Interviewer: The target is peptidase P60 from Rhizobium: MSAAGERIVAVAETWIGTPYRHQGATRGIGCDCIGLIRGIWRELYGEEPEPVAPYAPDWAERGGEDRLLVAGIRLFGPALGVGQMQPGDLLLFRWRPDTMVKHAGILAGPSHFIHAYEQMAVTRSVLVPSWRRKIAAVHRFPTARDEGQSPASK

The starting nanobody, numbered sequentially along its chain, is: QVQLVESGGGSVQAGGSLRLSCAASGTASSLNSFGWFRQAPGKEREGVAALDKLFEKTYYADSVKGRFTVSLDNAKNTVYLQMNSLKPEDTALYYCAARKGITLRPFDPSKYSYWGQGTQVTVSA

A model of the two together, with the target as the first chain:
């Protein structure tokens, strides 16, 4: 496990037990799945990634475009292959192949991930085959780019 | 609070070397980003080198790549800037800067919360 991955998992572990609250993003007080990711980002980078617009519980299915999938690419860069995932990576999930991404978590080990699941608290769950099949994208927390050389978006 | 104190500046002939130090004190163990900036008379302050402790990455301005090296001694909370093959255009007041979180814009001065007083580097032809 890389040093960055260890740090990200350690931050995510401090959120375990945070109650589920729609649109929450505060460790120990309440968060939803997006709020957990925003909270971890804030602790790593010292600033919010981008404003999350107010949303209803079925928010992922109201737009026409897969907003979480697009936001993942915009904030974290191109998705990685599932075979490249490592602890500390963002996992994005869709419940069915023809639905939008609706859930997110942090890979915490080879077979576990940390997430805020509705009507529960932030918890560590086993990444059993049924969860693995729902993975829609894998993203790595970003680093700065060199001055004068920016990779083209793809 | 965090305090940053630079040292190691001075005068050197072109082609020479200097090593700057930036000692961080206070709650310095919580710092994850460090930057070296410089400002020559009549010019804007510019980023020179930066270091992200968490991801173990370094960043350099094009004008100093291959000549300057930034490093961190974690045990002493001290950041170094090794400057080799110095040129007269490297003459400037050099500042150390730090922030708690990582930044995706390491050469943006507005991203840094803590600053040293600066140390002068003068490179003669």
């Amino acid at each position: 496990m890389s040093a960055a991955g260890e740090r990200i998992v350690a931050v995510a572990e401090t959120w375990i037990g945070t109650p589920y609250r729609h649109q929450g993003a505060t460790r120990g007080i309440g968060c939803d799945c997006i709020g957990l990711i925003r909270g971890i980002w804030r602790e790593l980078y010292g600033e919010e990634p981008e404003p999350v617009a107010p949303y209803a519980p079925d928010w992922a299915e109201r737009g026409g475009e897969d907003r979480l999938l697009v936001a993942g690419i915009r904030l974290f860069g191109p998705a990685l292959g599932v075979g490249q995932m490592q602890p500390g990576d963002l996992l994005l999930f869709r419940w069915r192949p023809d639905t939008m991404v609706k859930h997110a978590g942090i890979l915490a080990g080879p077979s576990h991930f940390i997430h805020a699941y509705e009507q529960m608290a932030v918890t560590r769950s086993v990444l059993v085959p049924s969860w693995r099949r729902k993975i829609a994208a894998v993203h790595r927390f970003p680093t700065a780019r060199d001055e004068g050389q920016s990779p083209a978006s793809k | 609070q965090v305090q940053l104190v630079e040292s190691g500046g001075g005068s050197v002939q072109a082609g020479g070397s200097l090593r700057l130090s930036c000692a961080a004190s206070g709650t310095a163990s919580s710092l994850n980003s460090f930057g070296w900036f410089r400002q020559a008379p009549g010019k804007e302050r510019e980023g020179v080198a930066a270091l992200d402790k968490l991801f173990e990455k370094t960043y350099y301005a094009d004008s100093v790549k291959g000549r300057f090296t930034v490093s961190l001694d974690n045990a002493k909370n001290t950041v170094y800037l090794q400057m080799n093959s110095l040129k007269p255009e490297d003459t400037a007041l050099y500042y150390c800067a730090a922030r708690k979180g990582i930044t995706l814009r390491p050469f943006d001065p507005s991203k840094y919360s803590y600053w040293g007083q600066g140390t002068q580097v003068t490179v003669s032809a």

Designer: All structures and binding changes here are computational predictions, not observations.

Interviewer: Is a mutant with the binder's Asn32 to Glu and Asp52 to Gln favourable for binding?

Designer: Yes, it is predicted to be favourable, and it becomes the baseline. Neither old side chain holds the target steadily. Glu32, in CDR1, forms a salt bridge with the target's Arg7, while Gln52, in CDR2, rests on the target's Thr143 and hydrogen-bonds to its backbone. Both longer side chains presumably reach farther, though the pose also shifts and their contributions cannot be separated.

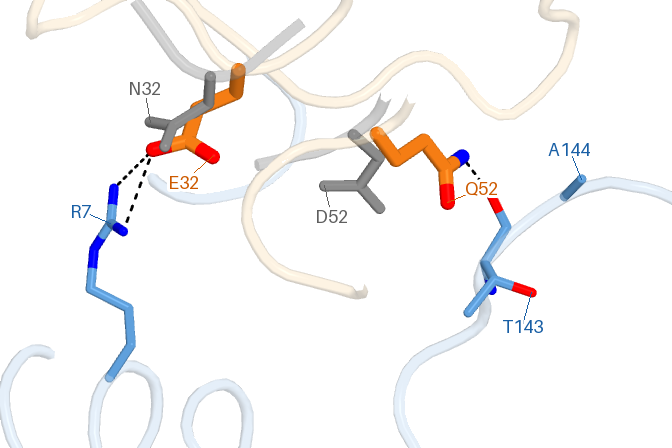
Asp52 to Gln and Asn32 to Glu near Arg7, Thr143 and Ala144, with old side chains gray, new ones orange and target residues blue. Throughout, dashed lines are the polar contacts of just the one model drawn; some don't hold up in repeat predictions, and the text doesn't count them.

Interviewer: Do Glu56 to Asp and Gly101 to Tyr represent an improvement?

Designer: Yes, a predicted improvement, and both carry forward. Gly101, in CDR3, only grazes the target, whereas tyrosine lies across target residues Glu43 to Gly46, where a helix ends. That added surface probably outweighs the binder's Gln52 letting go as the pose moves. Position 56, in CDR2, has no steady contact either way.

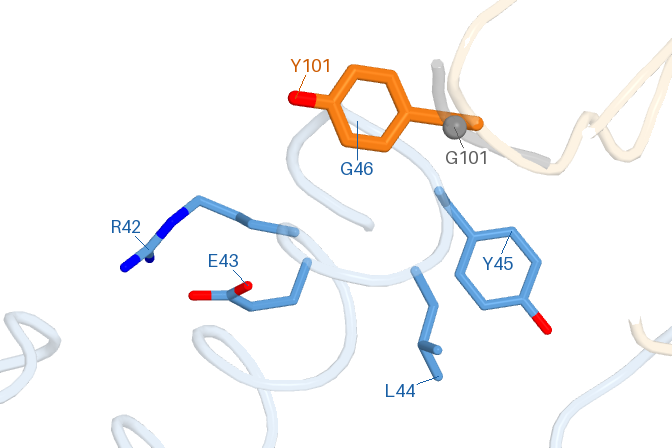
Gly101 to Tyr beside the target's Arg42 through Gly46.

Interviewer: What happens with Leu54 to Met and Tyr59 to Trp?

Designer: Predicted binding stays about level, so the baseline stands. In CDR2, Met54 keeps leucine's contacts with the target's Ala4 and Arg7 and adds Ile8. Trp59 still touches the target's Ala144 but loses tyrosine's backbone hydrogen bond there and its contact with Arg145. Gains and losses may cancel.

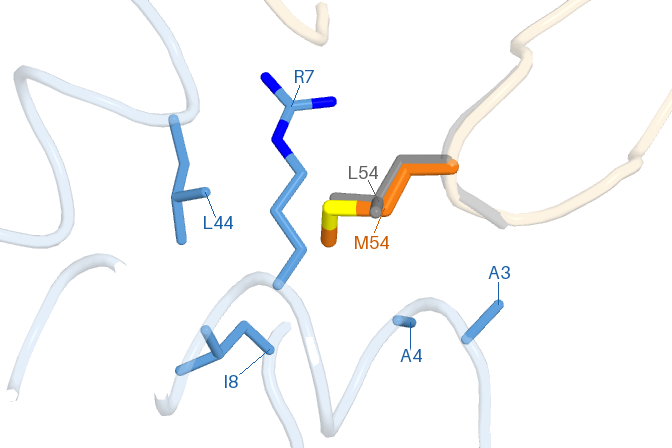
Leu54 to Met near the target's Ala4, Arg7, Ile8 and Leu44.

Interviewer: Do Glu32 to Gln, Arg99 to Asn and Ile102 to Gly undermine the baseline?

Designer: Yes, they are predicted to undermine it. Uncharged Gln32 loses the salt bridge to the target's Arg7. In CDR3, the shorter Asn99 loses arginine's hydrogen bond to the target's Tyr45 backbone. Gly102 keeps the main-chain bond to the target's Leu44 but has no side chain to pack with. Any of these could matter.

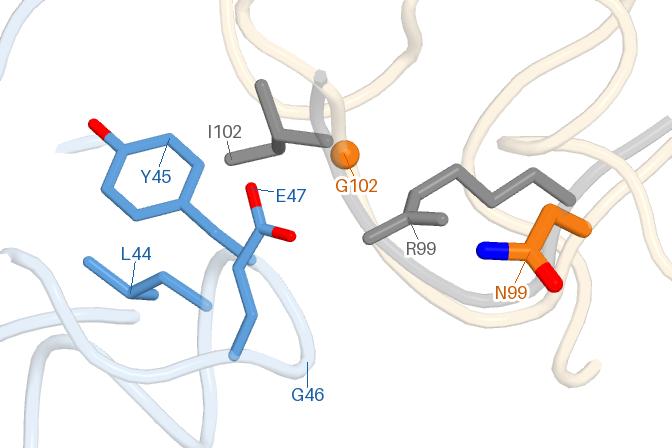
Ile102 to Gly and Arg99 to Asn beside the target's Leu44 through Glu47.

Interviewer: Are Ser30 to Lys, Lys100 to Glu and Ile102 to Thr favourable?

Designer: Yes, the prediction is favourable, and this is the new baseline. Thr102, branched like isoleucine, keeps the main-chain bond to the target's Leu44 and the packing on Tyr45. Positions 30 and 100 make no steady contact before or after, so local contacts don't explain the gain. The pose does adjust: the binder's Gln52 and Tyr59 now bond to the target's Thr143 backbone, and the binder's Phe55 reaches Pro142.

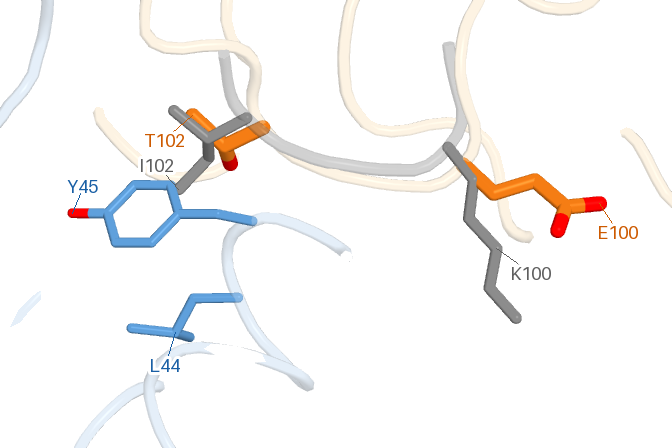
Ile102 to Thr and Lys100 to Glu near the target's Leu44 and Tyr45.

Interviewer: Do Phe55 to His and Leu104 to Gln improve on that?

Designer: No, they bring a large predicted regression. Leu104, in CDR3, nestles among the target's Trp41, Tyr45 and the loop from Pro142 to Arg145. Glutamine keeps only Trp41 and Thr143. Phe55, in CDR2, covers the target's Ala4 and Phe141 to Thr143; histidine bonds to the Phe141 backbone but gives up Pro142. Polar groups seem a poor trade for this hydrophobic packing.

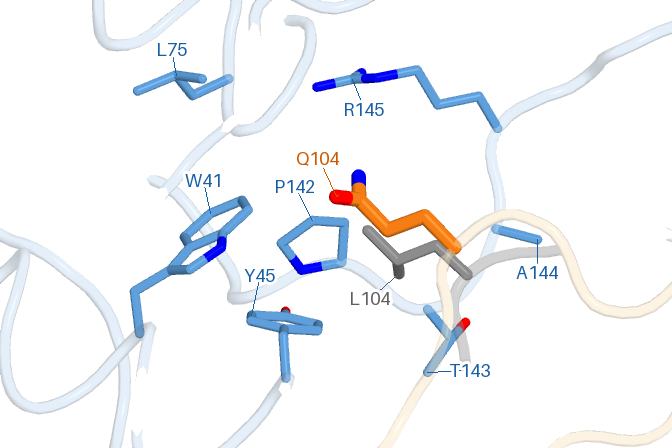
Leu104 to Gln among the target's Trp41, Tyr45 and Pro142 through Arg145.

Interviewer: What do Leu54 to Phe and Tyr59 to Ser do?

Designer: Predicted binding decreases. Phe54 leaves the target's Ala4 for Ile8 and Leu44, and its backbone bonds to Arg7. Little Ser59 loses both the hydrogen bond to the target's Thr143 and the packing on Ala144, which the new contacts apparently cannot repay.

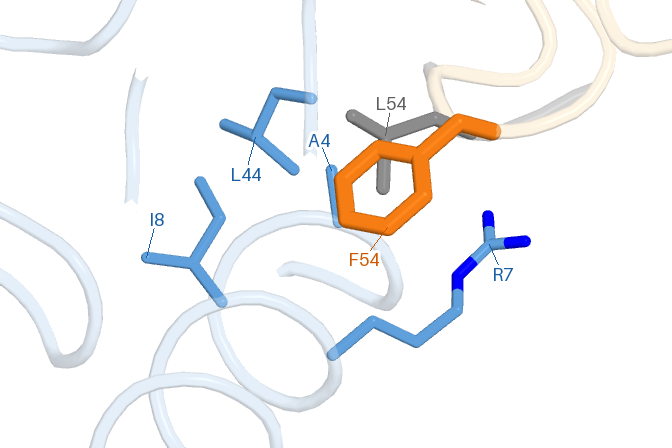
Leu54 to Phe near the target's Ala4, Arg7, Ile8 and Leu44.

Interviewer: Do Phe55 to Tyr, Tyr59 to Asn and Tyr101 to Leu undermine the baseline?

Designer: Yes, modelled binding weakens. Tyr55 bonds to the target's Phe141 backbone but slips off Pro142 in a shifted pose. Asn59 only brushes the target's Ala144, and Leu101 covers Leu44 and Tyr45 without reaching Glu43 or Gly46. Giving up those broad tyrosine rings may be part of the cost.

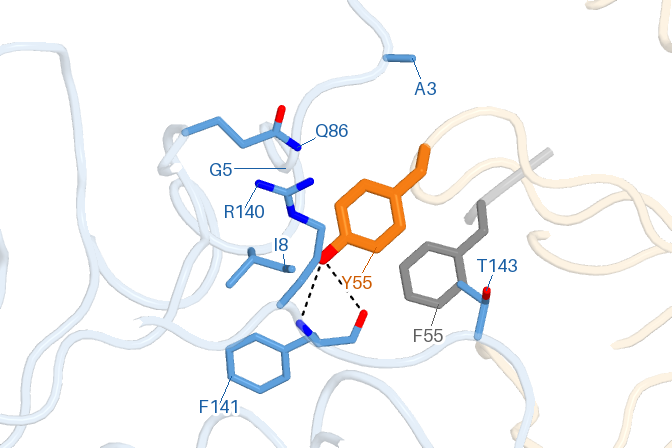
Phe55 to Tyr near the target's Ile8, Arg140, Phe141 and Thr143.

Interviewer: Are Tyr101 to Arg and Leu104 to Glu favourable?

Designer: No, they are predicted to be strongly unfavourable. Arg101 retains much of tyrosine's footprint and bonds to the target's Glu43 backbone. Glu104 gains a salt bridge with the target's Arg145, but abandons Tyr45 and Pro142 to Ala144 and sits near negatively charged Glu47. Repulsion and lost packing plausibly outweigh the bridge.

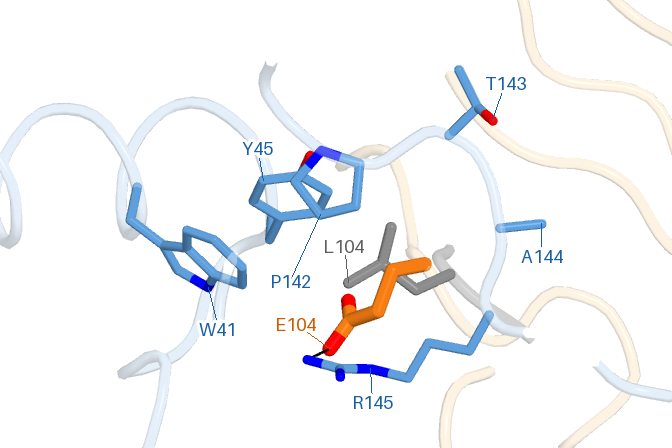
Leu104 to Glu among the target's Trp41, Tyr45 and Pro142 through Arg145.

Interviewer: Are Tyr59 to Asp, Tyr101 to Arg and Leu104 to Tyr an improvement?

Designer: No, the predicted regression is large. Asp59 loses its hold on the target, while Arg101 bonds to the backbone of the target's Arg42 and Glu43. Tyr104 keeps most of leucine's contacts and bonds to the target's Glu47. However, the binder's Gln52 and Phe55 also lose contacts along the target's Phe141 to Thr143, so a loosened CDR2 may be responsible.

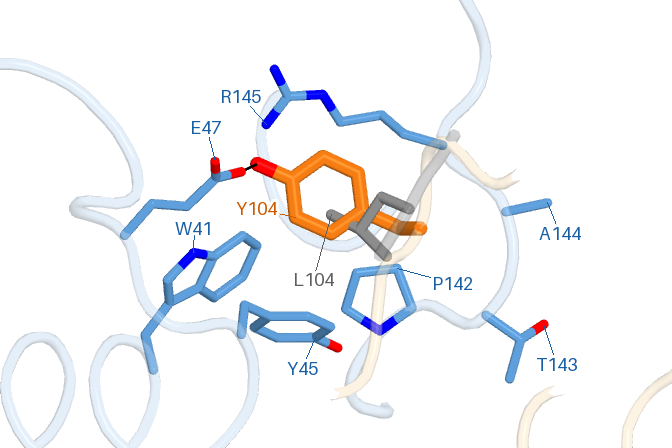
Leu104 to Tyr near the target's Trp41, Tyr45, Glu47 and Arg145.

Interviewer: What happens with Phe55 to Leu and Arg99 to Gly?

Designer: Predicted binding falls sharply. Leu55 is still hydrophobic, but loses the target's Phe141 and Pro142. Gly99 cannot make arginine's bond to the target's Tyr45. The pose shifts, and the binder's Gln52 and Tyr59 lose their bonds to Thr143, suggesting that these contacts support one another.

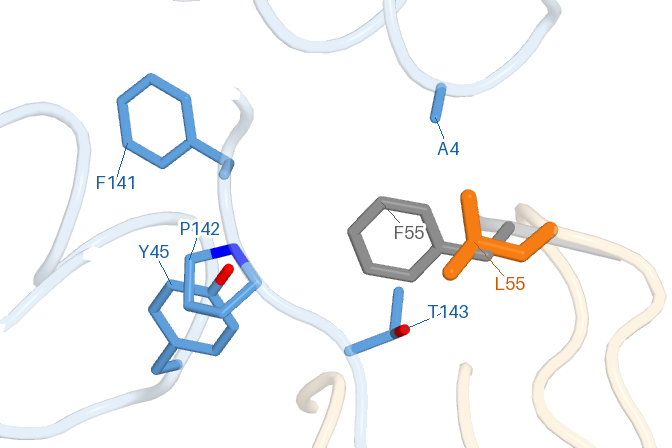
Phe55 to Leu near the target's Ala4 and Phe141 through Thr143.

Interviewer: Do Phe55 to Leu, Tyr101 to Ala and Leu104 to Phe undermine the baseline?

Designer: Yes, severely, according to the prediction. All three alter major packing residues, but no reliable binding arrangement emerges, so the new contacts are unknown.

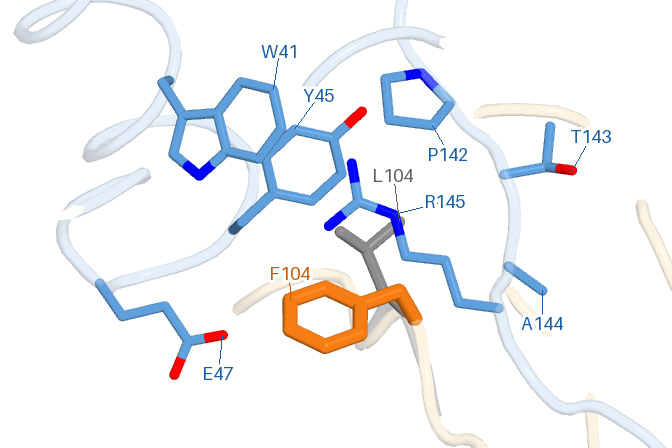
Leu104 to Phe, overlaid on the baseline's pose, near the target's Trp41, Tyr45 and Pro142.

Interviewer: Are Phe55 to Tyr and Leu104 to Val favourable?

Designer: No, the prediction is very unfavourable. The shorter Val104 touches only the target's Pro142 and loses leucine's main-chain bond to Arg145. Tyr55 contacts just the target's Ala4 and Arg140 as the binder shifts. Hydrophobicity without the right shape appears insufficient.

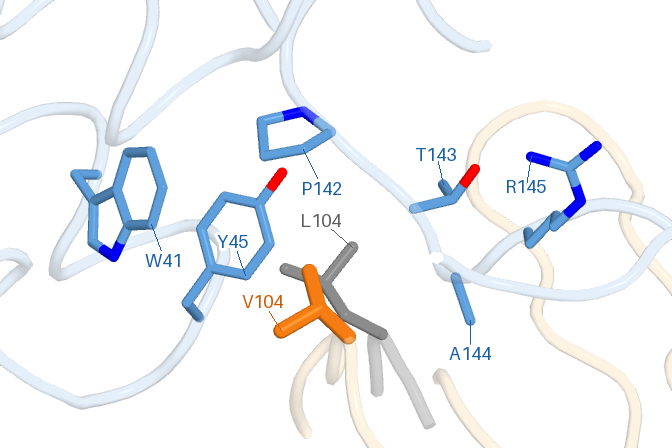
Leu104 to Val among the target's Trp41, Tyr45 and Pro142 through Arg145.

Interviewer: Do Phe55 to Tyr, Tyr101 to Trp and Leu104 to Phe improve binding?

Designer: No, they are a predicted regression. Tyr55 gains the target's Ile8, Arg140 and a bond to the Phe141 backbone, but loses Pro142. Trp101 misses the target's Glu43, and Phe104 loses Trp41, Ala144 and Arg145. The pose moves, perhaps to accommodate the extra bulk.

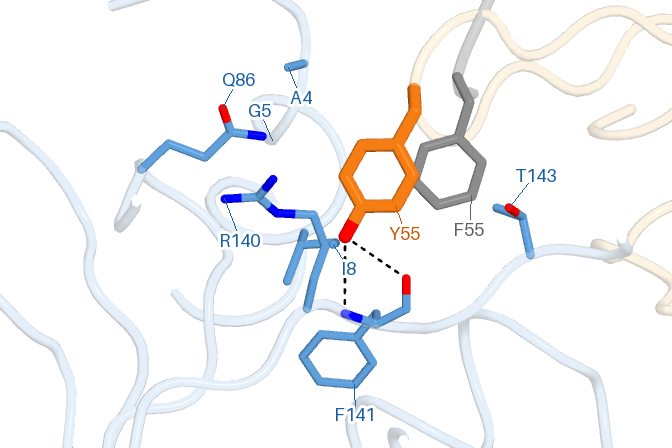
Phe55 to Tyr near the target's Ala4, Ile8, Arg140, Phe141 and Thr143.

Interviewer: What follows from Leu54 to Ile, Arg99 to Ser and Lys111 to His?

Designer: Computed binding decreases. Ile54 preserves packing on the target's Ala4 and Arg7 and adds a main-chain bond to Ala4. Ser99 loses the bond to the target's Tyr45, and His111, in CDR3, gives up lysine's salt bridge with the target's Glu47. Losing those long, positive side chains is the likelier cause.

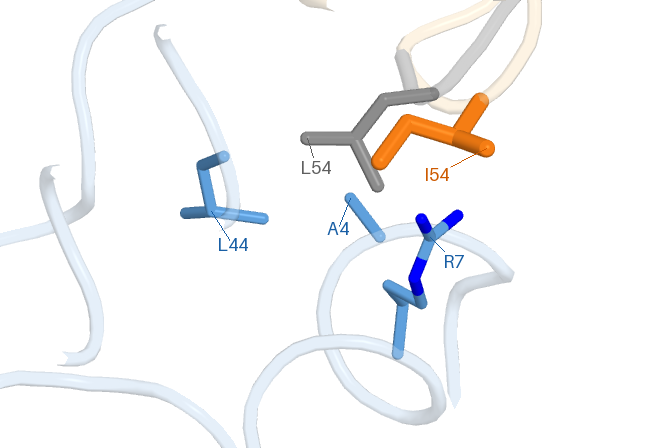
Leu54 to Ile near the target's Ala4, Arg7 and Leu44.

Interviewer: Do Phe55 to Leu and Pro106 to Leu undermine the baseline?

Designer: Yes, predicted binding suffers greatly. In CDR3, Leu106 packs against the target's Ala144, which proline hardly reaches, but Leu55 keeps only Thr143 and the pose shifts. The missing ring is a recurring suspect, though removing proline could also loosen the loop.

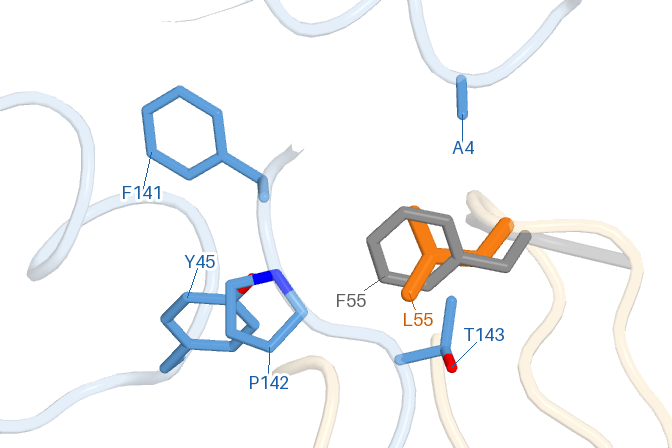
Phe55 to Leu near the target's Ala4, Tyr45 and Phe141 through Thr143.

Interviewer: Are Lys57 to Arg, Tyr59 to His and Tyr101 to Arg favourable?

Designer: No, they are predicted to be unfavourable. Arg57, in CDR2, adds a hydrogen bond to the target's Thr143, where lysine simply packs, and Arg101 again bonds to the Glu43 backbone. His59 loses tyrosine's bond to the target's Thr143 and scarcely meets Ala144. The new bonds apparently fall short of replacing the tyrosines.

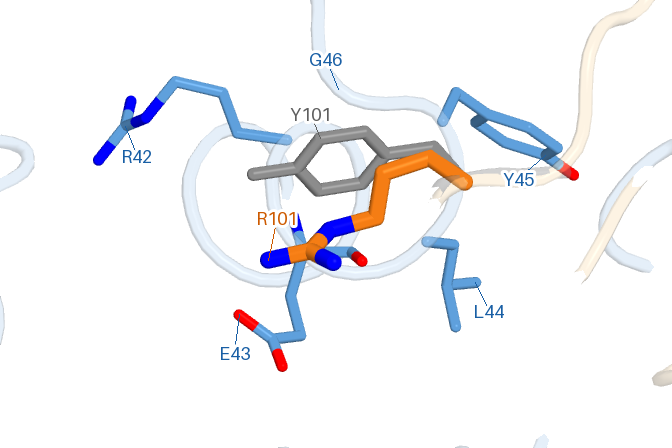
Tyr101 to Arg beside the target's Arg42 through Gly46.

Interviewer: Do Phe55 to Glu, Leu104 to Ala and Arg105 to Asn represent an improvement?

Designer: No, a large predicted regression, with no trustworthy pose to inspect. The binder's Arg105 has no steady target contact in the baseline, so stripping the hydrophobic bulk from positions 55 and 104 is the more plausible explanation.

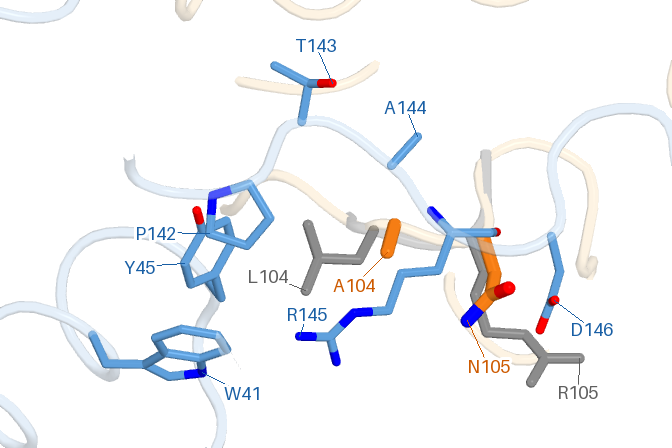
Leu104 to Ala and Arg105 to Asn, overlaid on the baseline's pose, near the target's Trp41, Tyr45 and Pro142 through Asp146.

Interviewer: Which design comes out best?

Designer: The fifth mutant, with a confidently modelled interface and far better predicted binding than the start. It carries Ser30 to Lys, Asn32 to Glu, Asp52 to Gln, Glu56 to Asp, Lys100 to Glu, Gly101 to Tyr and Ile102 to Thr: QVQLVESGGGSVQAGGSLRLSCAASGTASKLESFGWFRQAPGKEREGVAALQKLFDKTYYADSVKGRFTVSLDNAKNTVYLQMNSLKPEDTALYYCAAREYTTLRPFDPSKYSYWGQGTQVTVSA

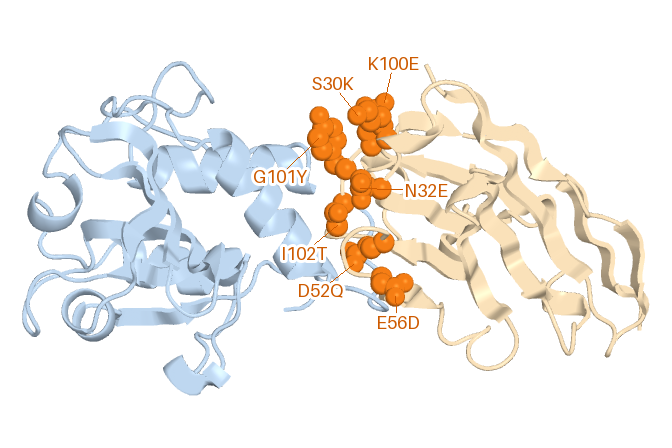
The final complex, with the target pale blue, the binder pale orange and substituted side chains as orange spheres.

Interviewer: What does this target want from a binder?

Designer: The predictions favour a hydrophobic centre of binder Phe55 and Leu104, packed around the target's Phe141 to Arg145 loop, with Leu104 also reaching Trp41 and Tyr45. They favour Tyr101 and Thr102 over the target's helix end, a medium-sized hydrophobic residue at 54, and Gln52, Lys57 and Tyr59 gathered at the target's Thr143. Around the edges, binder Glu32 pairs with target Arg7, binder Lys111 with target Glu47, and binder Arg99 with the target's Tyr45 backbone.

They argue against shrinking position 59 or 99, and against trading packing for a new hydrogen bond or salt bridge. Every mutant altering Phe55 or Leu104 is predicted to bind worse, often far worse, although no substitution appears alone, so each position's role remains an inference.